Engineer: The target is a bacterial methylated-DNA--protein-cysteine methyltransferase: MTGSAVAYYESPIGLIRVEGGPAGVTRIDFVEARAVPASKAPLPRPVADALRQLEGYFRGTRKEFTVALDLRGTPFQKRVWERLRKVAFGRTTTYKALAKSAGRPAATRAVGGANHRNPVSIVVPCHRVIGSDGRLTGYGGGLWRKDWLLRHEGHDQIKI

The starting design is a 63-residue minibinder: EELPPEVRKKIKEFFKENPEYVLEEIKELPDGKVKLKAKDKDSGGVLLLFISGDNFVVIFRPR

The two are predicted to dock like this:
């Protein structure tokens, strides 16, 4: 195992898998079970940092993430994810606005696809992207988790 | 004699590199695996390491 490791975080909204190596976290996603490839070392530092920062986030004491990320994707996907990282805790954006900010104002569908393929949930905050009418649309971890995360971040009036 | 020397070294290095964790328990399970419980002294969150041979499975349980 060339420097990659997997750890699990028990969250209020289900089991979270955190994966990464010395260069950074490569994956955070919601999983049903711990069907775990074994790690040859306990934790790379970025994975340990992610676990601590997720704890602060869910506890309500942390609003910003500083953990190192090793994002892997197409140049377009990475542009979308980098724009997403600028959407602050407690704020939202729309698919339309995100497409515009990524330089492709007509590419709302493609932005939605990139958003869905976000490899690092929560830290790259794809849950903060909503429809122009305020409706929740699509989330890789399920709409109930998207709703929970938004309510956790202070949004009380969310249309389902 | 419980754990291989290389595993003991990795555990020692882990606690050196992650000083926020304090070892609370080492326990041998019925199937021969070793469970290591460590607590984040700042947050109270619990890290569980399940060790089988030279392999680790890591679970974090927040307080």
């Amino acid at each position: 195992m060339t420097g990659s490791a997997v750890a699990y975080y028990e969250s209020p909204i289900g089991l979270i898998r955190v994966e990464g190596g010395p260069a950074g976290v490569t994956r955070i996603d919601f999983v049903e079970a711990r069907a775990v490839p074994a790690s040859k070392a306990p934790l790379p530092r970025p994975v340990a940092d992610a676990l601590r920062q997720l704890e602060g986030y869910f506890r309500g004491t942390r609003k910003e993430f500083t953990v190192a990320l090793d994002l892997r994707g197409t140049p377009f996907q990475k542009r979308v994810w980098e724009r997403l990282r600028k959407v602050a805790f407690g704020r939202t954006t729309t698919y339309k606005a995100l497409a515009k900010s990524a330089g492709r104002p007509a590419a709302t569908r493609a932005v939605g696809g990139a958003n869905h393929r976000n490899p690092v949930s929560i830290v790259v905050p794809c849950h903060r992207v909503i429809g122009s009418d305020g409706r929740l649309t699509g989330y890789g971890g399920g709409l109930w988790r998207k709703d929970w995360l938004l309510r956790h971040e202070g949004h009380d009036q969310i249309k389902i | 004699e419980e754990l291989p020397p290389e595993v003991r070294k990795k555990i020692k290095e882990f606690f050196k590199e992650n000083p926020e964790y304090v070892l609370e328990e080492i326990k041998e399970l019925p199937d021969g695996k070793v469970k290591l419980k460590a607590k984040d002294k700042d947050s109270g969150g619990v890290l569980l390491l399940f060790i089988s041979g030279d392999n680790f499975v890591v679970i974090f349980r927040p307080r």

How does it sit?

Analyst: Every structure and binding outcome here is computed, not measured. The binder's fourth strand makes backbone hydrogen bonds to target Tyr8, Glu10 and Ser39. Its first helix lies against target Pro42 and Leu43, while its acidic side chains meet target Lys40, Arg45 and Arg52.

Engineer: Binder Phe14 rests on target Pro42 and Leu43, and Phe60 on target Tyr9, Leu51 and Glu55. Does Phe14Ala+Phe60Trp improve binding?

Analyst: No, a large regression is predicted. The mutant has no reliable placement, so contacts cannot show which swap is responsible.

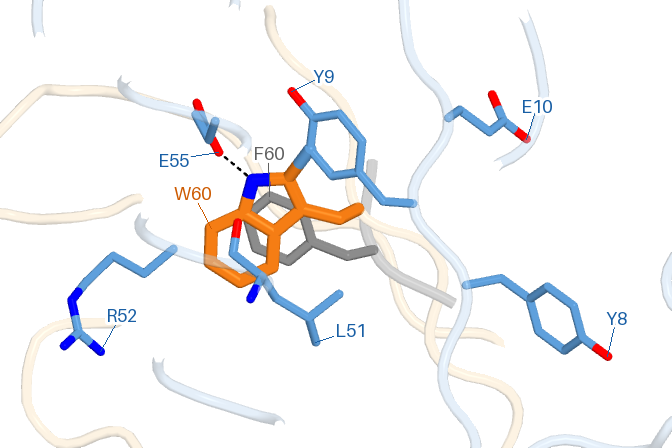
Phe60Trp, with the old side chain gray, the new one orange, and target residues including Tyr9, Leu51 and Glu55 blue. Each close-up shows one of several predicted models, with close polar atoms joined by dashes; the description keeps to bonds found in a majority of the models.

Engineer: Binder Phe56 lies along target Lys40, Ala41 and Pro42. How does Phe56Met compare with the starting design, our incumbent?

Analyst: Its predicted affinity falls short. Methionine keeps the backbone bond to target Ser39 but loses that packing, and binder Asp54 loses its salt bridge to target Lys40. A flexible chain probably braces this loop less well than a ring.

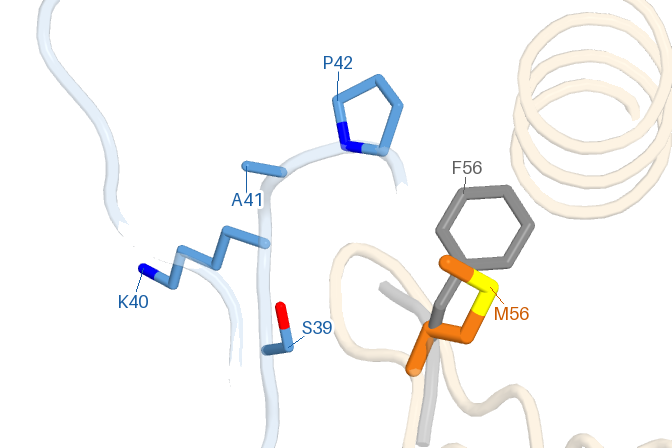
Phe56Met beside target Ser39 through Pro42.

Engineer: Binder Tyr21 grazes target Arg52, and Leu49 grazes target Pro42. Will the target be bound less tightly after Tyr21Asp+Leu49Met?

Analyst: Yes, far less tightly in the prediction. No dependable pose emerges, and such marginal contacts don't explain the drop.

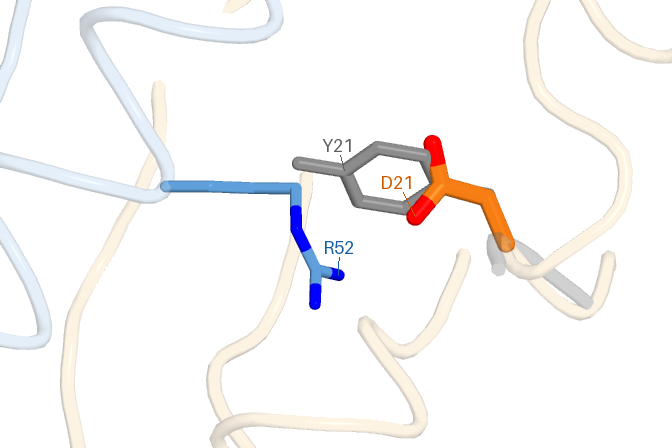
Tyr21Asp overlaid on the earlier pose, near target Arg52.

Engineer: At that same light contact with target Arg52, does Tyr21Phe make a stronger binder?

Analyst: Yes, it is predicted to be much stronger, and becomes the incumbent. Binder Phe21 and Asp40 now pack against target Arg52, and Asp40 no longer sits near the like-charged target Glu55. Removing the hydroxyl may let these groups settle around the arginine.

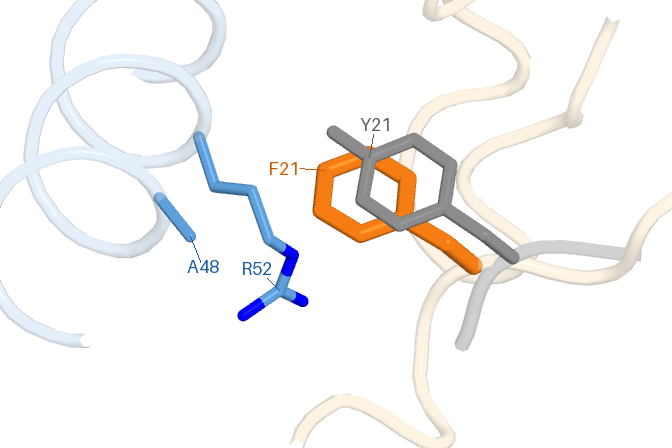
Tyr21Phe with target Ala48 and Arg52.

Engineer: Binder Ile11 has no lasting target contact, while Phe56 lines the target's Lys40 loop. What happens with Ile11Met+Phe56Tyr?

Analyst: Predicted binding decreases. Tyrosine adds hydrogen bonds to the backbone of target Ala41 and Leu43, but binder Phe14 loses target Pro42, and the Asp54 salt bridge breaks. Accommodating the hydroxyl may cost more than it earns, though Ile11Met could contribute.

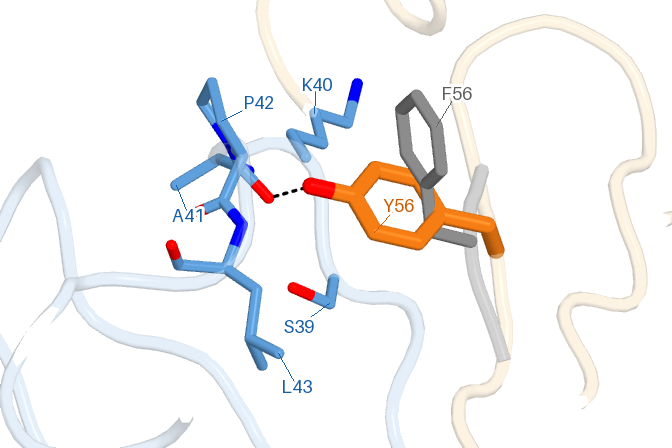
Phe56Tyr beside target Ser39 through Leu43.

Engineer: In the incumbent, binder Asp42 forms a salt bridge with target Arg52. Is Asp42Phe a gain-of-affinity swap?

Analyst: No, it reduces computed affinity. Phenylalanine finds no steady partner, and binder Phe21 and Asp40 stop packing against the arginine. The charge probably helps hold that cluster together.

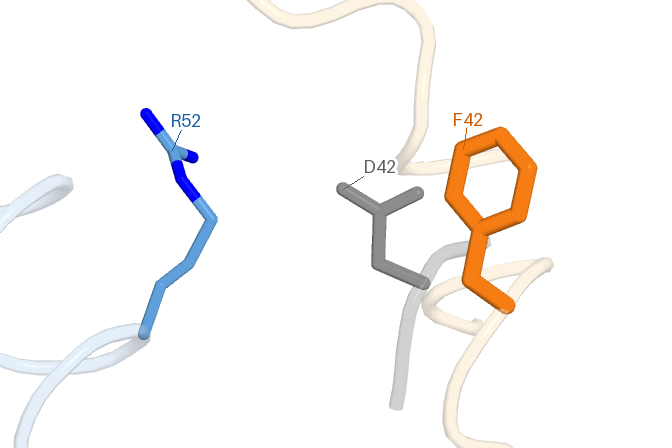
Asp42Phe near target Arg52.

Engineer: Back at binder Phe56, spanning target Lys40 to Pro42, is Phe56Ile an improvement?

Analyst: No, a predicted regression. Isoleucine touches only target Ala41 and loses the backbone bond to Ser39. As with methionine, hydrophobicity alone seems insufficient.

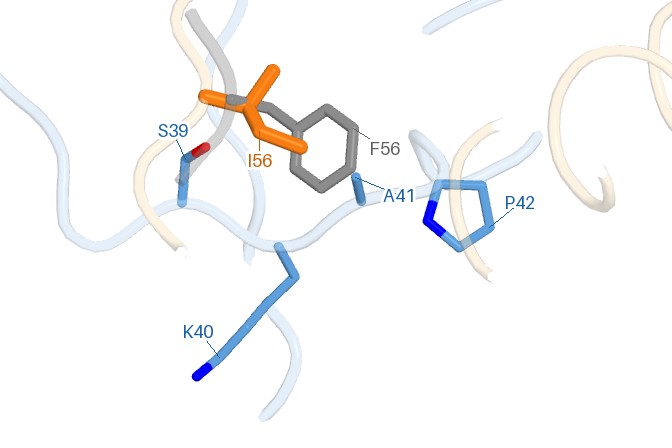
Phe56Ile beside target Ser39 through Pro42.

Engineer: Binder Glu20 pairs with target Arg45 and Arg52. How does Glu20Lys compare with the incumbent?

Analyst: It falls short in modelled affinity. Both salt bridges go, and binder Phe21 loses its packing on target Arg52. Lysine still lies against that arginine, where it probably meets repulsion.

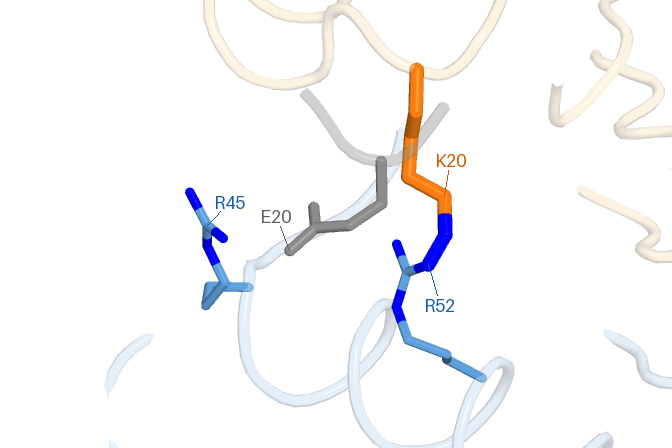
Glu20Lys with target Arg45 and Arg52.

Engineer: Binder Phe14 covers target Pro42 and Leu43. Will binding be looser after Phe14Leu?

Analyst: No, it is predicted to be tighter, and the swap joins Tyr21Phe in the incumbent. Leucine keeps both contacts, while binder Phe56 loses target Ala41 and binder Val58 loses target Leu43. The smaller side chain may fit more comfortably, but the contacts don't explain the gain.

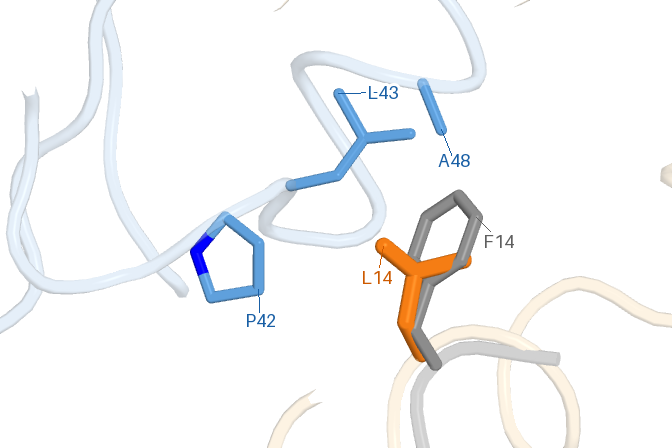
Phe14Leu with target Pro42, Leu43 and Ala48.

Engineer: Binder Asn18 hydrogen-bonds to target Arg45. Is the Asn18Phe mutant a stronger binder?

Analyst: No, it is expected to be far weaker. The ring reaches target Leu43, Ala48, Leu51 and Arg52, but binder Leu14 loses both its contacts, and binder Lys10 its bond to the target Lys40 backbone. The added bulk appears to shift the helix out of place.

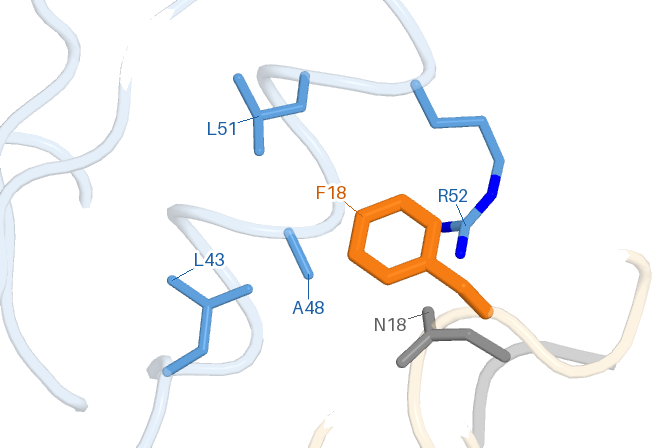
Asn18Phe near target Leu43, Ala48, Leu51 and Arg52, with the old binder overlaid on the new pose.

Engineer: Binder Leu14 touches target Pro42 and Leu43, and Phe60 target Tyr9, Leu51 and Glu55. What happens with Leu14Met+Phe60Leu?

Analyst: Predicted binding decreases sharply, with no trustworthy pose. Losing the ring at position 60 is a plausible cause, but neither swap is isolated.

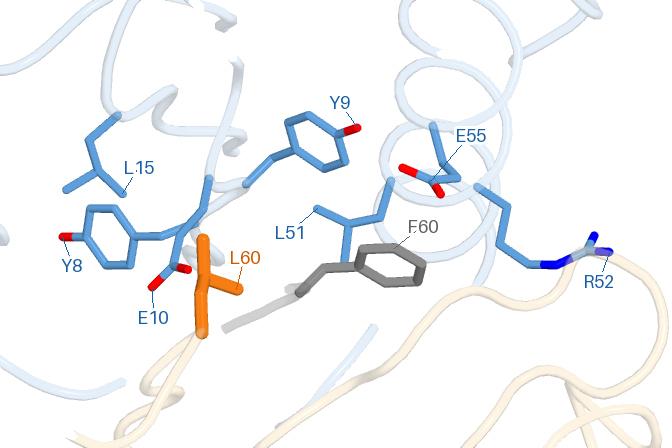
Phe60Leu overlaid on the earlier pose, near target Tyr9, Leu51 and Glu55.

Engineer: Binder Ile59 contacts target Glu10 and Arg34, and binder Arg61 forms a salt bridge with that glutamate. Does Ile59Trp+Arg61Thr gain affinity?

Analyst: No, computed affinity drops greatly, and the placement becomes uncertain. Threonine cannot supply the charge and tryptophan may crowd the strand; either could be responsible.

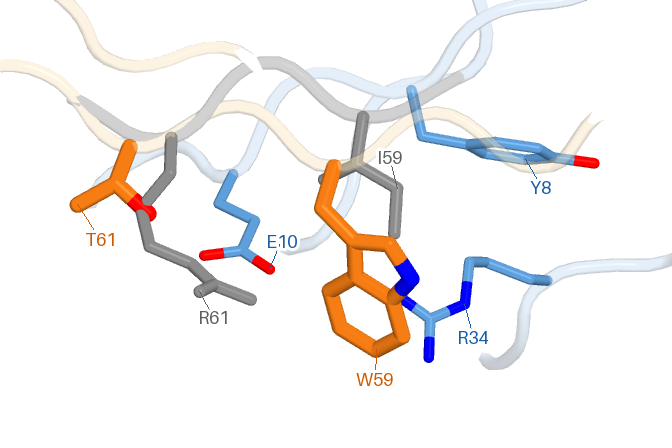
Ile59Trp+Arg61Thr overlaid on the earlier pose, near target Tyr8, Glu10 and Arg34.

Engineer: Binder Val58 touches target Ala7 and Pro42, and like Phe60 it pairs with the backbone of target Tyr8. Is Val58Leu+Phe60Asn an improvement?

Analyst: No, a large predicted regression, without a credible pose. Small, polar asparagine probably covers target Tyr9 and Leu51 poorly, although the larger leucine may also interfere.

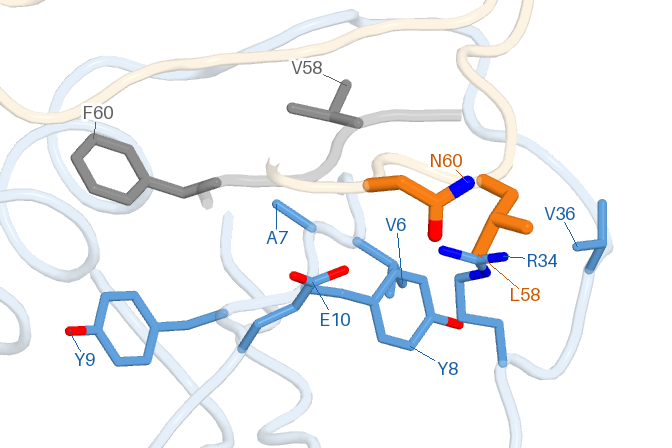
Val58Leu+Phe60Asn overlaid on the earlier pose, along target Val6 through Glu10.

Engineer: Binder Glu17 bonds to target Arg45 through its backbone. How does Glu17Gln compare with the incumbent?

Analyst: It matches closely in predicted affinity and is not kept. The bond persists, presumably because it doesn't need the side chain's charge.

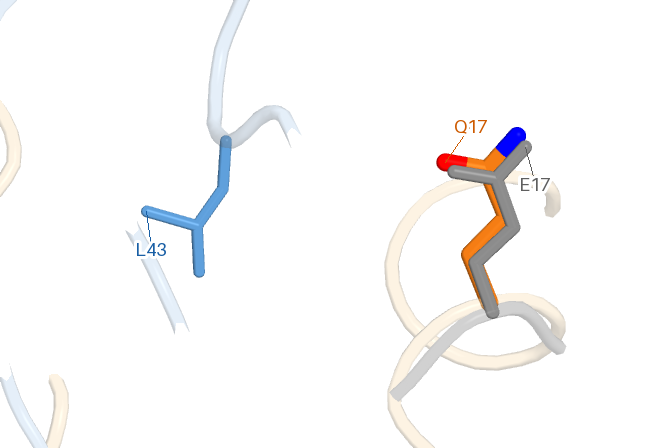
Glu17Gln near target Leu43.

Engineer: Given binder Val58's contacts with target Ala7 and Pro42, will Val58Ala loosen binding?

Analyst: No, it is modelled as about equally tight, so the incumbent stays. Alanine keeps target Ala7 and the Tyr8 backbone bond. It loses target Pro42, but binder Leu49 picks that up, perhaps compensating.

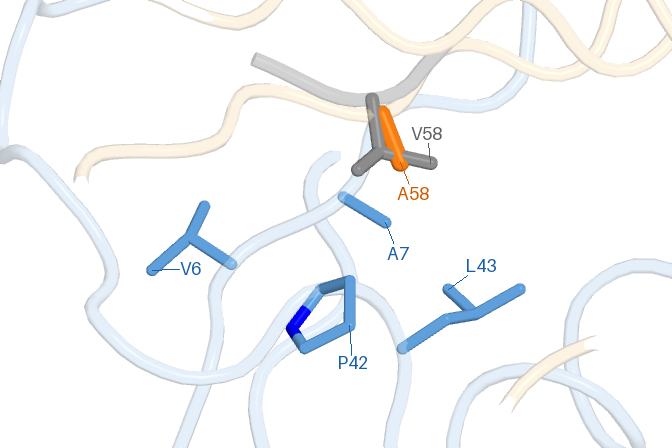
Val58Ala with target Val6, Ala7, Pro42 and Leu43.

Engineer: Binder Val57 rests on target Val36 and Ala38, and Glu17 has its backbone bond to target Arg45. Is Glu17Ile+Val57Trp stronger?

Analyst: No, it is predicted to be equivalent, and neither swap is kept. The backbone bond survives, and tryptophan retains target Ala38, though not Val36. Both positions seem permissive.

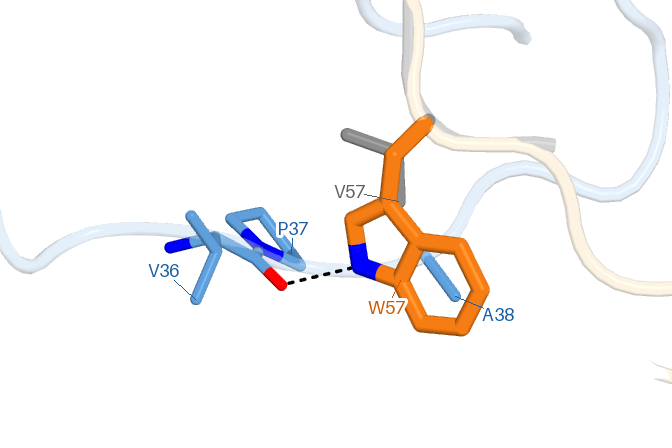
Val57Trp beside target Val36, Pro37 and Ala38.

Engineer: Binder Ile59 lies against target Glu10 and Arg34. What happens with Ile59Phe?

Analyst: Predicted binding stays put, as does the incumbent. The ring packs against target Tyr8 instead, apparently an even trade.

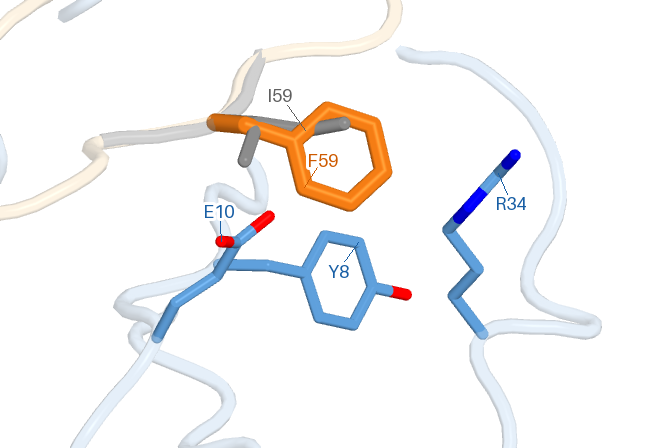
Ile59Phe with target Tyr8, Glu10 and Arg34.

Engineer: Binder Val57 meets target Val36 and Ala38, and Phe60 target Tyr9, Leu51 and Glu55. Does Val57Gly+Phe60Tyr gain affinity?

Analyst: Yes, predicted affinity improves, and both swaps are kept. Tyrosine preserves phenylalanine's contacts, while glycine only brushes target Pro37. Binder Asn55 now packs against that proline, and binder Phe56 gains a backbone bond to target Ala38. Glycine may let the strand draw closer, but neither swap can be credited alone.

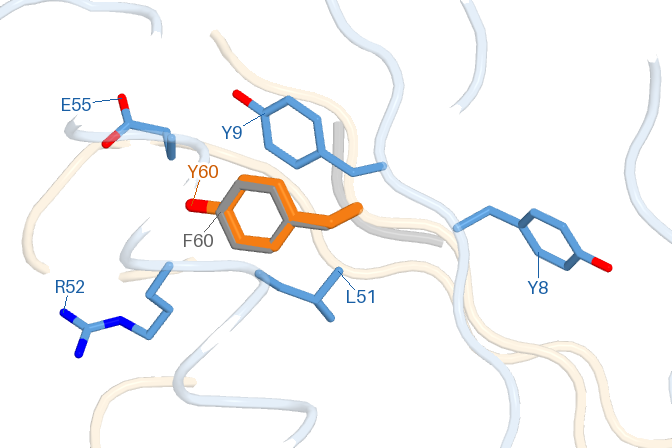
Phe60Tyr with target Tyr8, Tyr9, Leu51, Arg52 and Glu55.

Engineer: Which design comes out best overall?

Analyst: Phe14Leu+Tyr21Phe+Val57Gly+Phe60Tyr, which has a confidently modelled interface and is predicted to bind far better than the start: EELPPEVRKKIKELFKENPEFVLEEIKELPDGKVKLKAKDKDSGGVLLLFISGDNFGVIYRPR

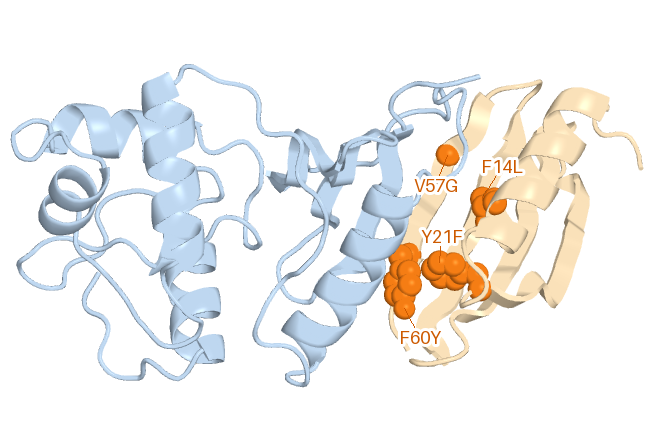
The final complex, with the target pale blue, the binder pale orange, and side chains that differ from the start as orange spheres.

Engineer: What does this target want from a binder?

Analyst: The predictions favor a strand whose backbone bonds to target Tyr8, Glu10, Ala38 and Ser39. On it, binder position 56 does best with phenylalanine, and 60 suits phenylalanine or tyrosine. Tryptophan, leucine and asparagine at 60 all fare badly, though always alongside another swap.

Around target Arg45 and Arg52, they favor phenylalanine at binder position 21, flanked by acids at 20, 40 and 42. Against target Pro42 and Leu43, they prefer leucine to phenylalanine at binder position 14. Binder positions 17 and 57 tolerate variety, 58 accepts alanine, and 59 accepts phenylalanine. Keeping binder Arg61 opposite target Glu10 looks prudent, though it is never changed alone.

They argue against removing the acids facing the target's arginines, putting positive charge there, or replacing binder Asn18 with a bulky ring. New contacts seem to be a poor bargain when they dislodge the helix or the packing along the target's loop.